# A nanobody interface with a DUF465 domain-containing protein

The starting design is a 118-residue nanobody modelled against a largely helical surface of a DUF465 domain-containing protein from Pseudomonadota. All structures and binding outcomes here are predicted rather than measured.

Target sequence: MHLFMADLADDDEEALKAKLQELYLEHRDLDDAIAALMKDGMFDQLQIQRLKRKKLKLKDQIAHIQSLLIPDIIA

Starting design: EVQLVESGGRLVRTGGSLRLSCAASGSISGAFAMGWFRQAPGKEREVVALILLRSGITWHADFVKGRFTISRDNAKNTVYLQMNSLKPEDTAVYYCAAFARGELGIYWGQGTQVTVSS

Modelled complex:
Amino acid sequence: MHLFMADLADDDEEALKAKLQELYLEHRDLDDAIAALMKDGMFDQLQIQRLKRKKLKLKDQIAHIQSLLIPDIIA
Amino acid sequence: EVQLVESGGRLVRTGGSLRLSCAASGSISGAFAMGWFRQAPGKEREVVALILLRSGITWHADFVKGRFTISRDNAKNTVYLQMNSLKPEDTAVYYCAAFARGELGIYWGQGTQVTVSS
């Protein structure tokens, strides 16, 4: 039992969980869109790389919110 | 079979505005995103804007940010591109696309010509 989790308000925890779910869905859908564009092979590679950078930013946001919900005991 | 039909492309003056529409006919089962693309003569097709159908979150290319806005009407299964402050370099064929999961990949419309005169 972690002291930090016991101090979170229910509304704050639910808001973080809702944001996390939103980011998971956005990351999945963006990843699938990037894969589809890469299979086509007719697109500007710089634009595909910019979409990949947005995907990475989402992954960082996911990791950050996960750390707020669960203390990071193992990196 | 799914068909995407773009409309609204025409000749406009620099600084003008235009709204493109993309209507889907048939079932787009499993589609998770739609978007607008464009291709000018002699250039590769480039992404203009995307919208994720589940979340409603949008993405716009940097070269159109602040000028173009993608949106959709869920009731009519229609996606729009509002184009403001048009420039001659926006001249291109604009394509609507739908992204489906699985083997189907990307469904393309036939394209609609936008021409911006100086």

Numbering is sequential along each chain, not by an antibody scheme, and residues are the binder's unless marked as the target's. CDR2 lies over target Glu22, Glu26 and Asp29 and reaches target Leu51 and Lys54. Phe32 of CDR1 and Phe99 of CDR3 together cover target Ala33, Ala36 and Leu37, while the framework meets target Phe43 and Gln47. Each trial modifies the reference, the best design so far, and is compared with it.

## CDR2 and the acidic patch

Trial 1 makes L52N in CDR2, where leucine rests against target Glu26 and Asp29. For binding to the target, the change is predicted to be beneficial, and it is carried forward. Asn52 hydrogen-bonds to both carboxylates, while Ser55 gains a bond to target Glu26 and Trp108 to target Asp40. These polar contacts plausibly help in this background.

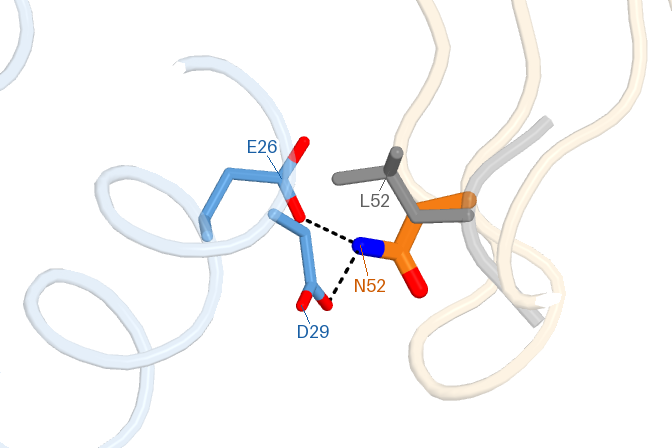
L52N beside target Glu26 and Asp29, with the old side chain gray, the new one orange and target residues blue. In every panel, a dashed line is a polar contact in that particular model; the text counts only contacts that most of the models share.

Trial 2 pairs N52L, removing the asparagine's bonds, with I106V in CDR3, where isoleucine touches target Ala36 and Leu37. Relative to the reference, predicted binding deteriorates. No reliable pose emerges, and the reversal alone could explain the loss.

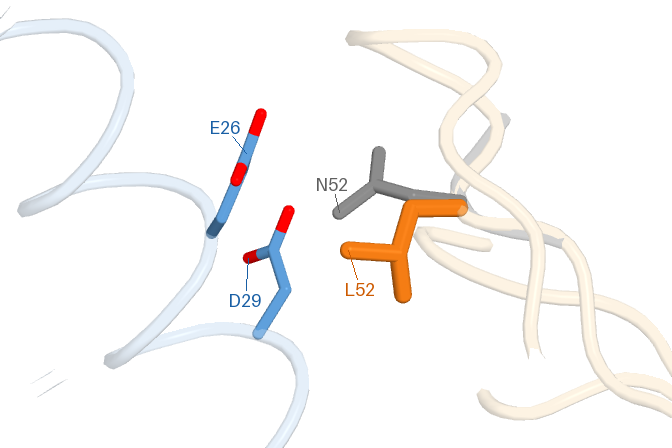
N52L beside target Glu26 and Asp29.

Trial 3 makes S55T at the serine bonded to target Glu26. The takeaway is that predicted binding holds about steady, so the reference stands. Thr55 keeps the bond and adds contact with target Glu22 and Leu25, to no evident advantage.

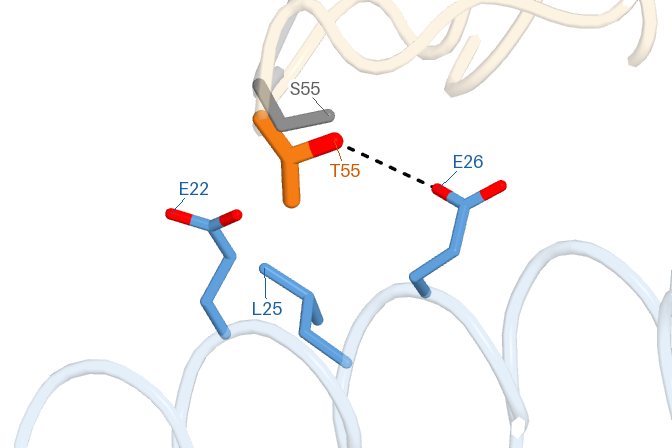
S55T with target Glu22, Leu25 and Glu26.

Trial 4 combines S55T with I57S; both original residues contact target Glu26. Modelled binding is sharply down against the reference. The pose is uncertain, but since S55T alone is neutral, Ser57 appears poorly tolerated alongside Asn52 and Thr55.

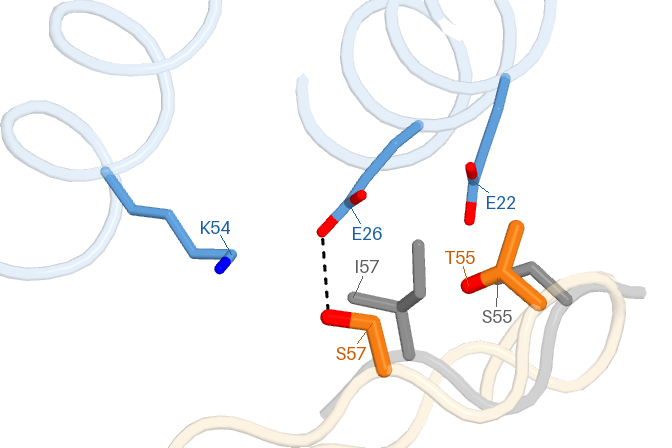
I57S and S55T with target Glu22, Glu26 and Lys54.

## Aromatic contacts and the CDR3 edge

Trial 5 makes F32W, at the ring covering target Asp29, Asp32 and Ala33, and S55R, beside target Glu26. The expectation is that the pair greatly weakens binding. Both side chains grow, so crowding is possible, though no dependable pose confirms it.

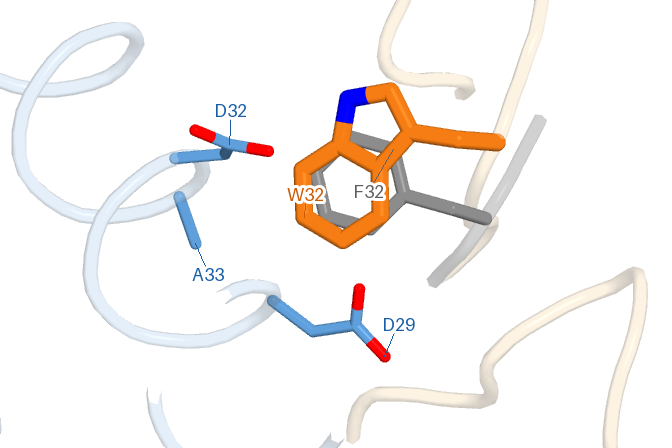
F32W with target Asp29, Asp32 and Ala33.

Trial 6 makes W59D and R101T. Trp59 lies against target Arg50, Leu51 and Lys54, and Arg101 forms salt bridges with target Asp29 and Asp32. For binding, the pair is computed to be detrimental. The variant cannot be placed reliably; lost packing or lost salt bridges may be responsible.

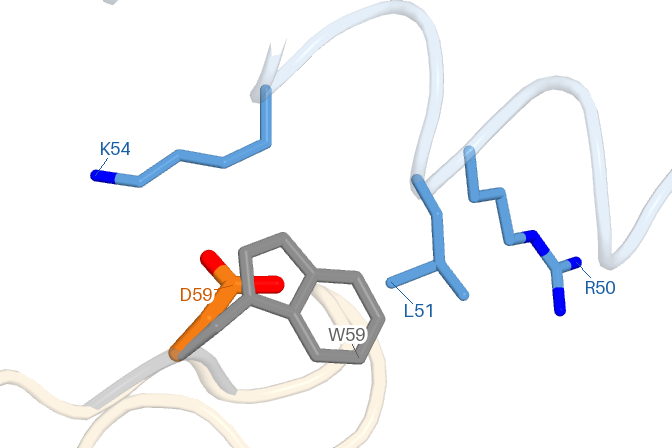
W59D, laid onto the earlier design's pose, with target Arg50, Leu51 and Lys54.

Trial 7 joins F32R, at the ring over target Ala33, to L50F, where leucine touches target Leu51. Relative to the reference, predicted binding deteriorates severely. Without a settled pose, the effects of losing one ring and adding another remain unresolved.

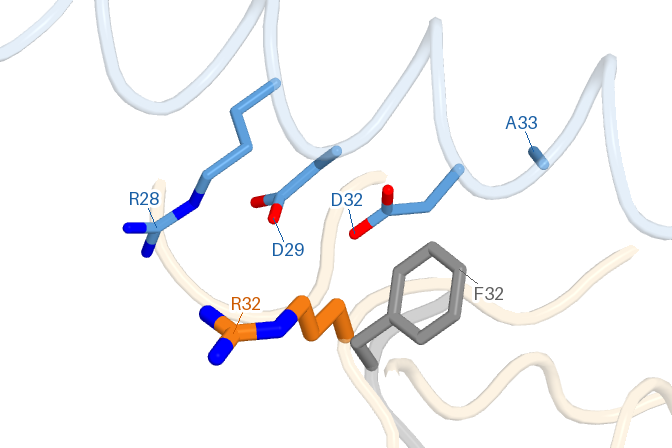
F32R with target Arg28, Asp29, Asp32 and Ala33.

Trial 8 makes E103G in CDR3, where glutamate only grazes target Lys39. The computed result is far weaker binding, with no clear pose. So marginal a contact does not explain the loss.

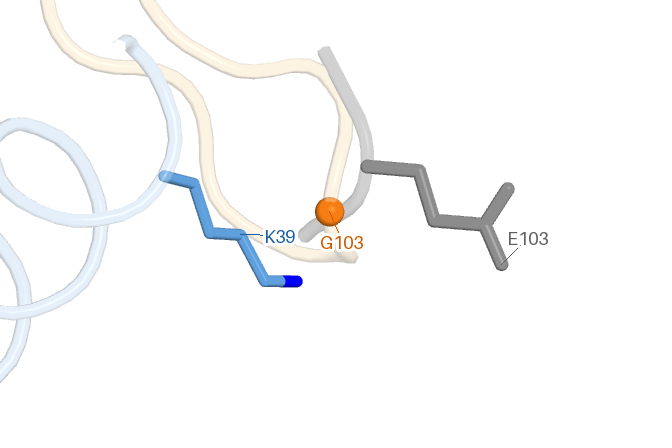
E103G near target Lys39.

## CDR2 and CDR3 along the helix

Trial 9 makes N52L and I57S. Asn52 bonds to target Glu26 and Asp29, and Ile57 leans on the same glutamate. Predicted binding is up against the reference, and both changes are kept. Leu52 touches both acids and target Leu30, Ser57 hydrogen-bonds to target Glu26 and Lys54, and Asp62 gains a salt bridge to target Arg50, although the Ser55 and Trp108 bonds disappear. Each change has appeared in a losing pair, suggesting that these neighboring positions depend on one another.

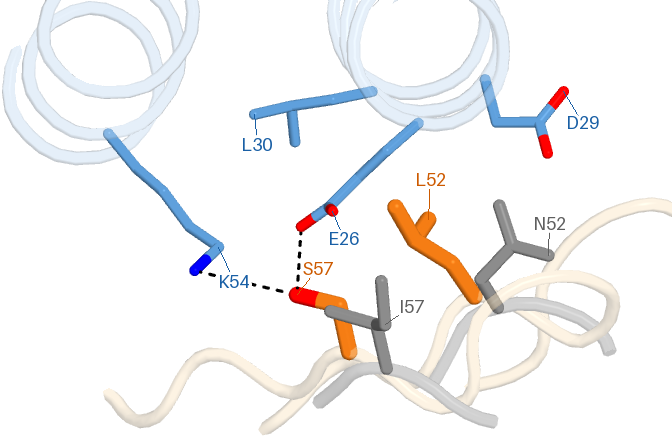
N52L and I57S with target Glu26, Asp29, Leu30 and Lys54.

Trial 10 combines S55V, where serine now only touches target Glu26, with E103G near target Lys39. The pair is expected to strengthen binding and enters the reference. Val55 rests on target Glu22 and Glu26, Gly103 has no stable contact, and Arg54 trades packing against target Leu25 for a salt bridge to target Asp29. Valine may suit the glutamates' hydrocarbon stems, while the effect of Gly103 apparently depends on its background.

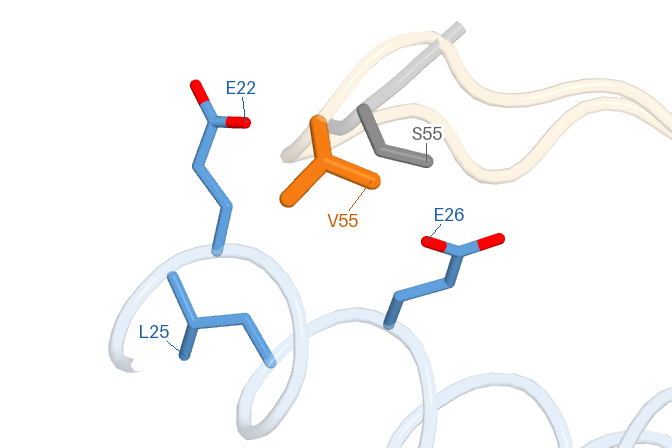
S55V with target Glu22, Leu25 and Glu26.

Trial 11 makes L50T, F99L and I106N. Leu50 touches target Leu51, while Phe99 and Ile106 together cover target Ala33, Ala36 and Leu37. For binding, the set is predicted to be highly detrimental. No trustworthy pose results; smaller or more polar side chains probably cover these nonpolar surfaces poorly.

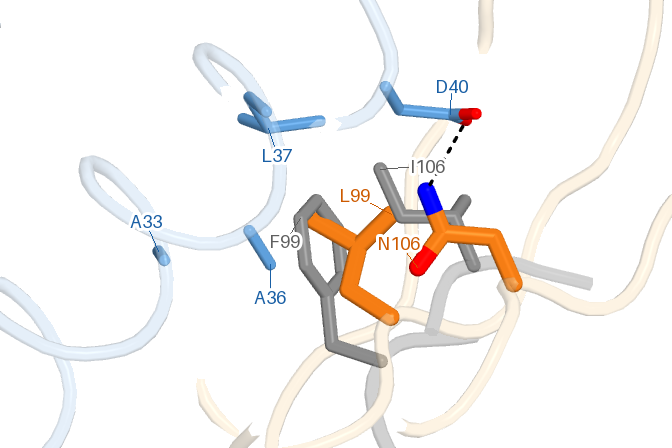
I106N and F99L with target Ala33, Ala36, Leu37 and Asp40.

Trial 12 makes R54S and R101Q. Both arginines sit near the like charge of target Arg28 but pair with target Asp29, and Arg101 also with target Asp32. Relative to the reference, modelled binding deteriorates. Ser54 touches target Leu25 and hydrogen-bonds to target Asp29, whereas Gln101 has no lasting contact. The salt bridges seem to outweigh any repulsion.

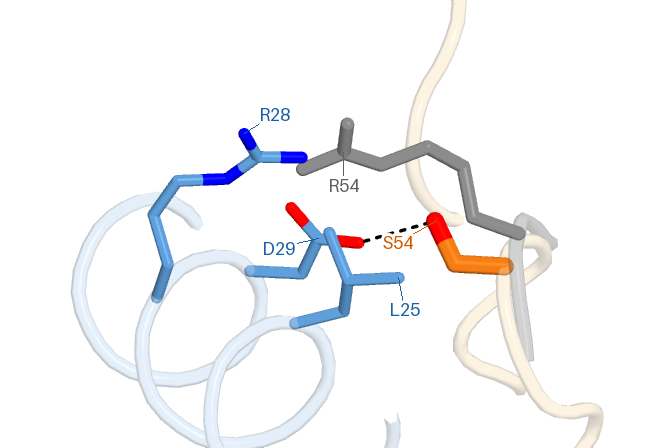
R54S with target Leu25, Arg28 and Asp29.

Trial 13 makes L52V and S57T, both at contacts with target Glu26, and F99W, over target Ala33, Ala36 and Leu37. The takeaway is a large predicted loss of binding. Val52 and Thr57 lose the glutamate, and Trp99 retains only target Ala36. The pose shifts and Phe37 and Arg45 leave target Phe43, suggesting a broadly poorer fit.

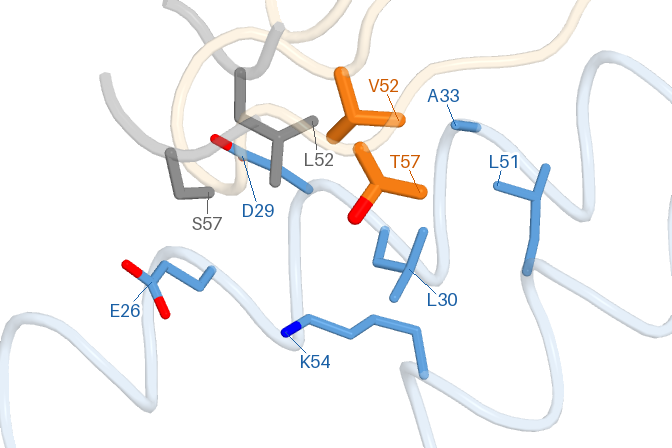
L52V and S57T with target Glu26, Asp29, Leu30, Ala33, Leu51 and Lys54.

## The basic flank and the central face

Trial 14 makes A31V, W59E and G102P. Of the old residues, only Trp59 makes steady contact, with target Arg50, Leu51 and Lys54. Computed binding is up against the reference, and all three are retained. Glu59 still touches target Leu51 and Lys54 and forms a salt bridge with the lysine. Val31 and Pro102 make no stable contact, but the Gly103 backbone bonds to target Lys39 and Leu104 meets target Asp32. Charge pairing and a stiffer CDR3 may both contribute.

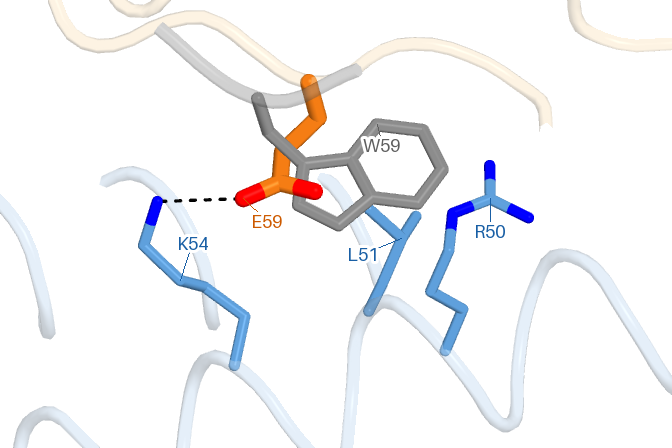
W59E with target Arg50, Leu51 and Lys54.

Trial 15 makes L50W, L52M and F99I, at residues whose contacts include target Leu51, Glu26 and Ala36, respectively. The expectation is that the set weakens binding. Trp50 moves to target Leu37, Met52 exchanges target Glu26 for Ala33, and Ile99 keeps the phenylalanine's partners. All remain hydrophobic, so shape probably matters.

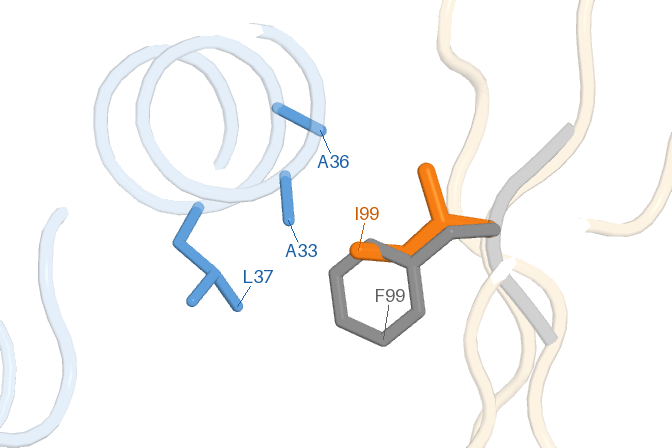
F99I with target Ala33, Ala36 and Leu37.

Trial 16 makes F32R, over target Asp29, Asp32 and Ala33, and V55E, against target Glu22 and Glu26. For binding, the pair is predicted to be strongly detrimental. Arg32 keeps only target Asp29, and Glu55 approaches that same acid while bonding to the backbone of target Glu26. The Arg101 salt bridges and Gly103 bond vanish. Lost packing and charge repulsion are both plausible causes.

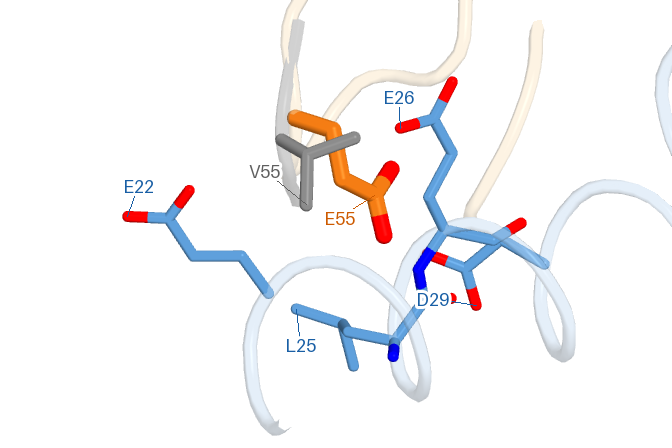
V55E with target Glu22, Leu25, Glu26 and Asp29.

Trial 17 makes S57T, F99K and L104N. Ser57 links target Glu26 and Lys54, Phe99 covers the nonpolar patch, and Leu104 touches target Asp32 and Ala36. Relative to the reference, predicted binding deteriorates sharply. Thr57 bonds only to the glutamate, Lys99 keeps only target Ala36, and Asn104 merely brushes target Lys39. Reduced hydrophobic cover likely contributes, as may the loss of Val47's backbone bond to target Gln47.

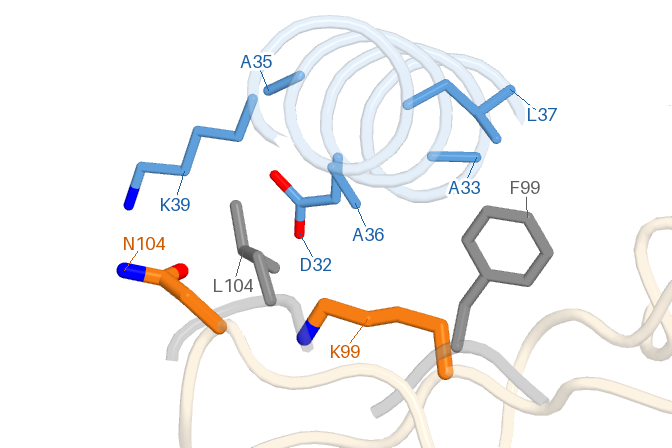
F99K and L104N with target Asp32, Ala33, Ala35, Ala36, Leu37 and Lys39.

Trial 18 makes F32S alone, at the ring on target Asp29, Asp32 and Ala33. The computed result is much weaker binding. Ser32 touches only target Asp29, and the Arg101 salt bridges and Gly103 bond again disappear. Phe32 thus appears both to cover the helix and to support CDR3.

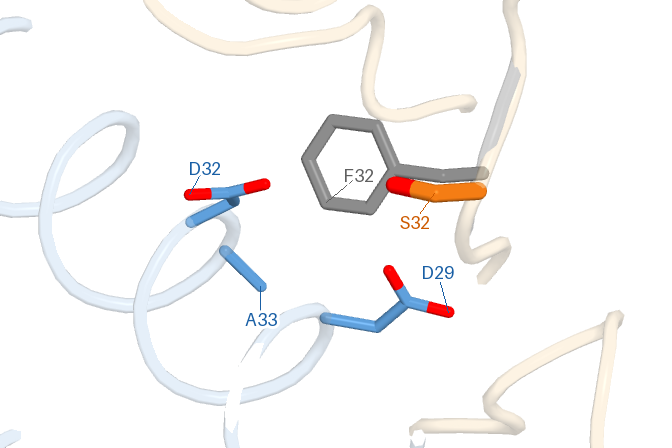
F32S with target Asp29, Asp32 and Ala33.

## The interface as a whole

The best design is that of trial 14, predicted to bind far better than the start and modelled with a confident interface. It carries A31V, S55V, I57S, W59E, G102P and E103G.

Final design: EVQLVESGGRLVRTGGSLRLSCAASGSISGVFAMGWFRQAPGKEREVVALILLRVGSTEHADFVKGRFTISRDNAKNTVYLQMNSLKPEDTAVYYCAAFARPGLGIYWGQGTQVTVSS

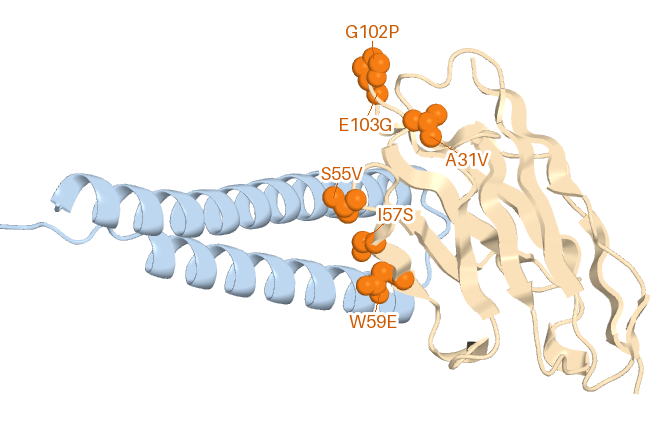
The final complex, with the target pale blue, the binder pale orange and side chains that differ from the start as orange spheres.

The predictions favor a closely fitted hydrophobic center: Phe32, Phe99, Leu104 and Ile106 over target Ala33, Ala36 and Leu37, with Leu50 on target Leu51 and Leu52 on target Leu30. Around it, they favor arginines at 54 and 101 facing the target's aspartates, a small nonpolar Val55, Ser57 linking target Glu26 and Lys54 when Leu52 is present, and an acidic Glu59 beside that lysine.

They disfavor replacing Phe32 or removing both arginines. Variants that alter Leu50 or Phe99, or put a charge at binder position 55, also fare worse, although those changes are seen only in combination. Preferences at binder positions 52, 57 and 103 appear to depend on the surrounding sequence.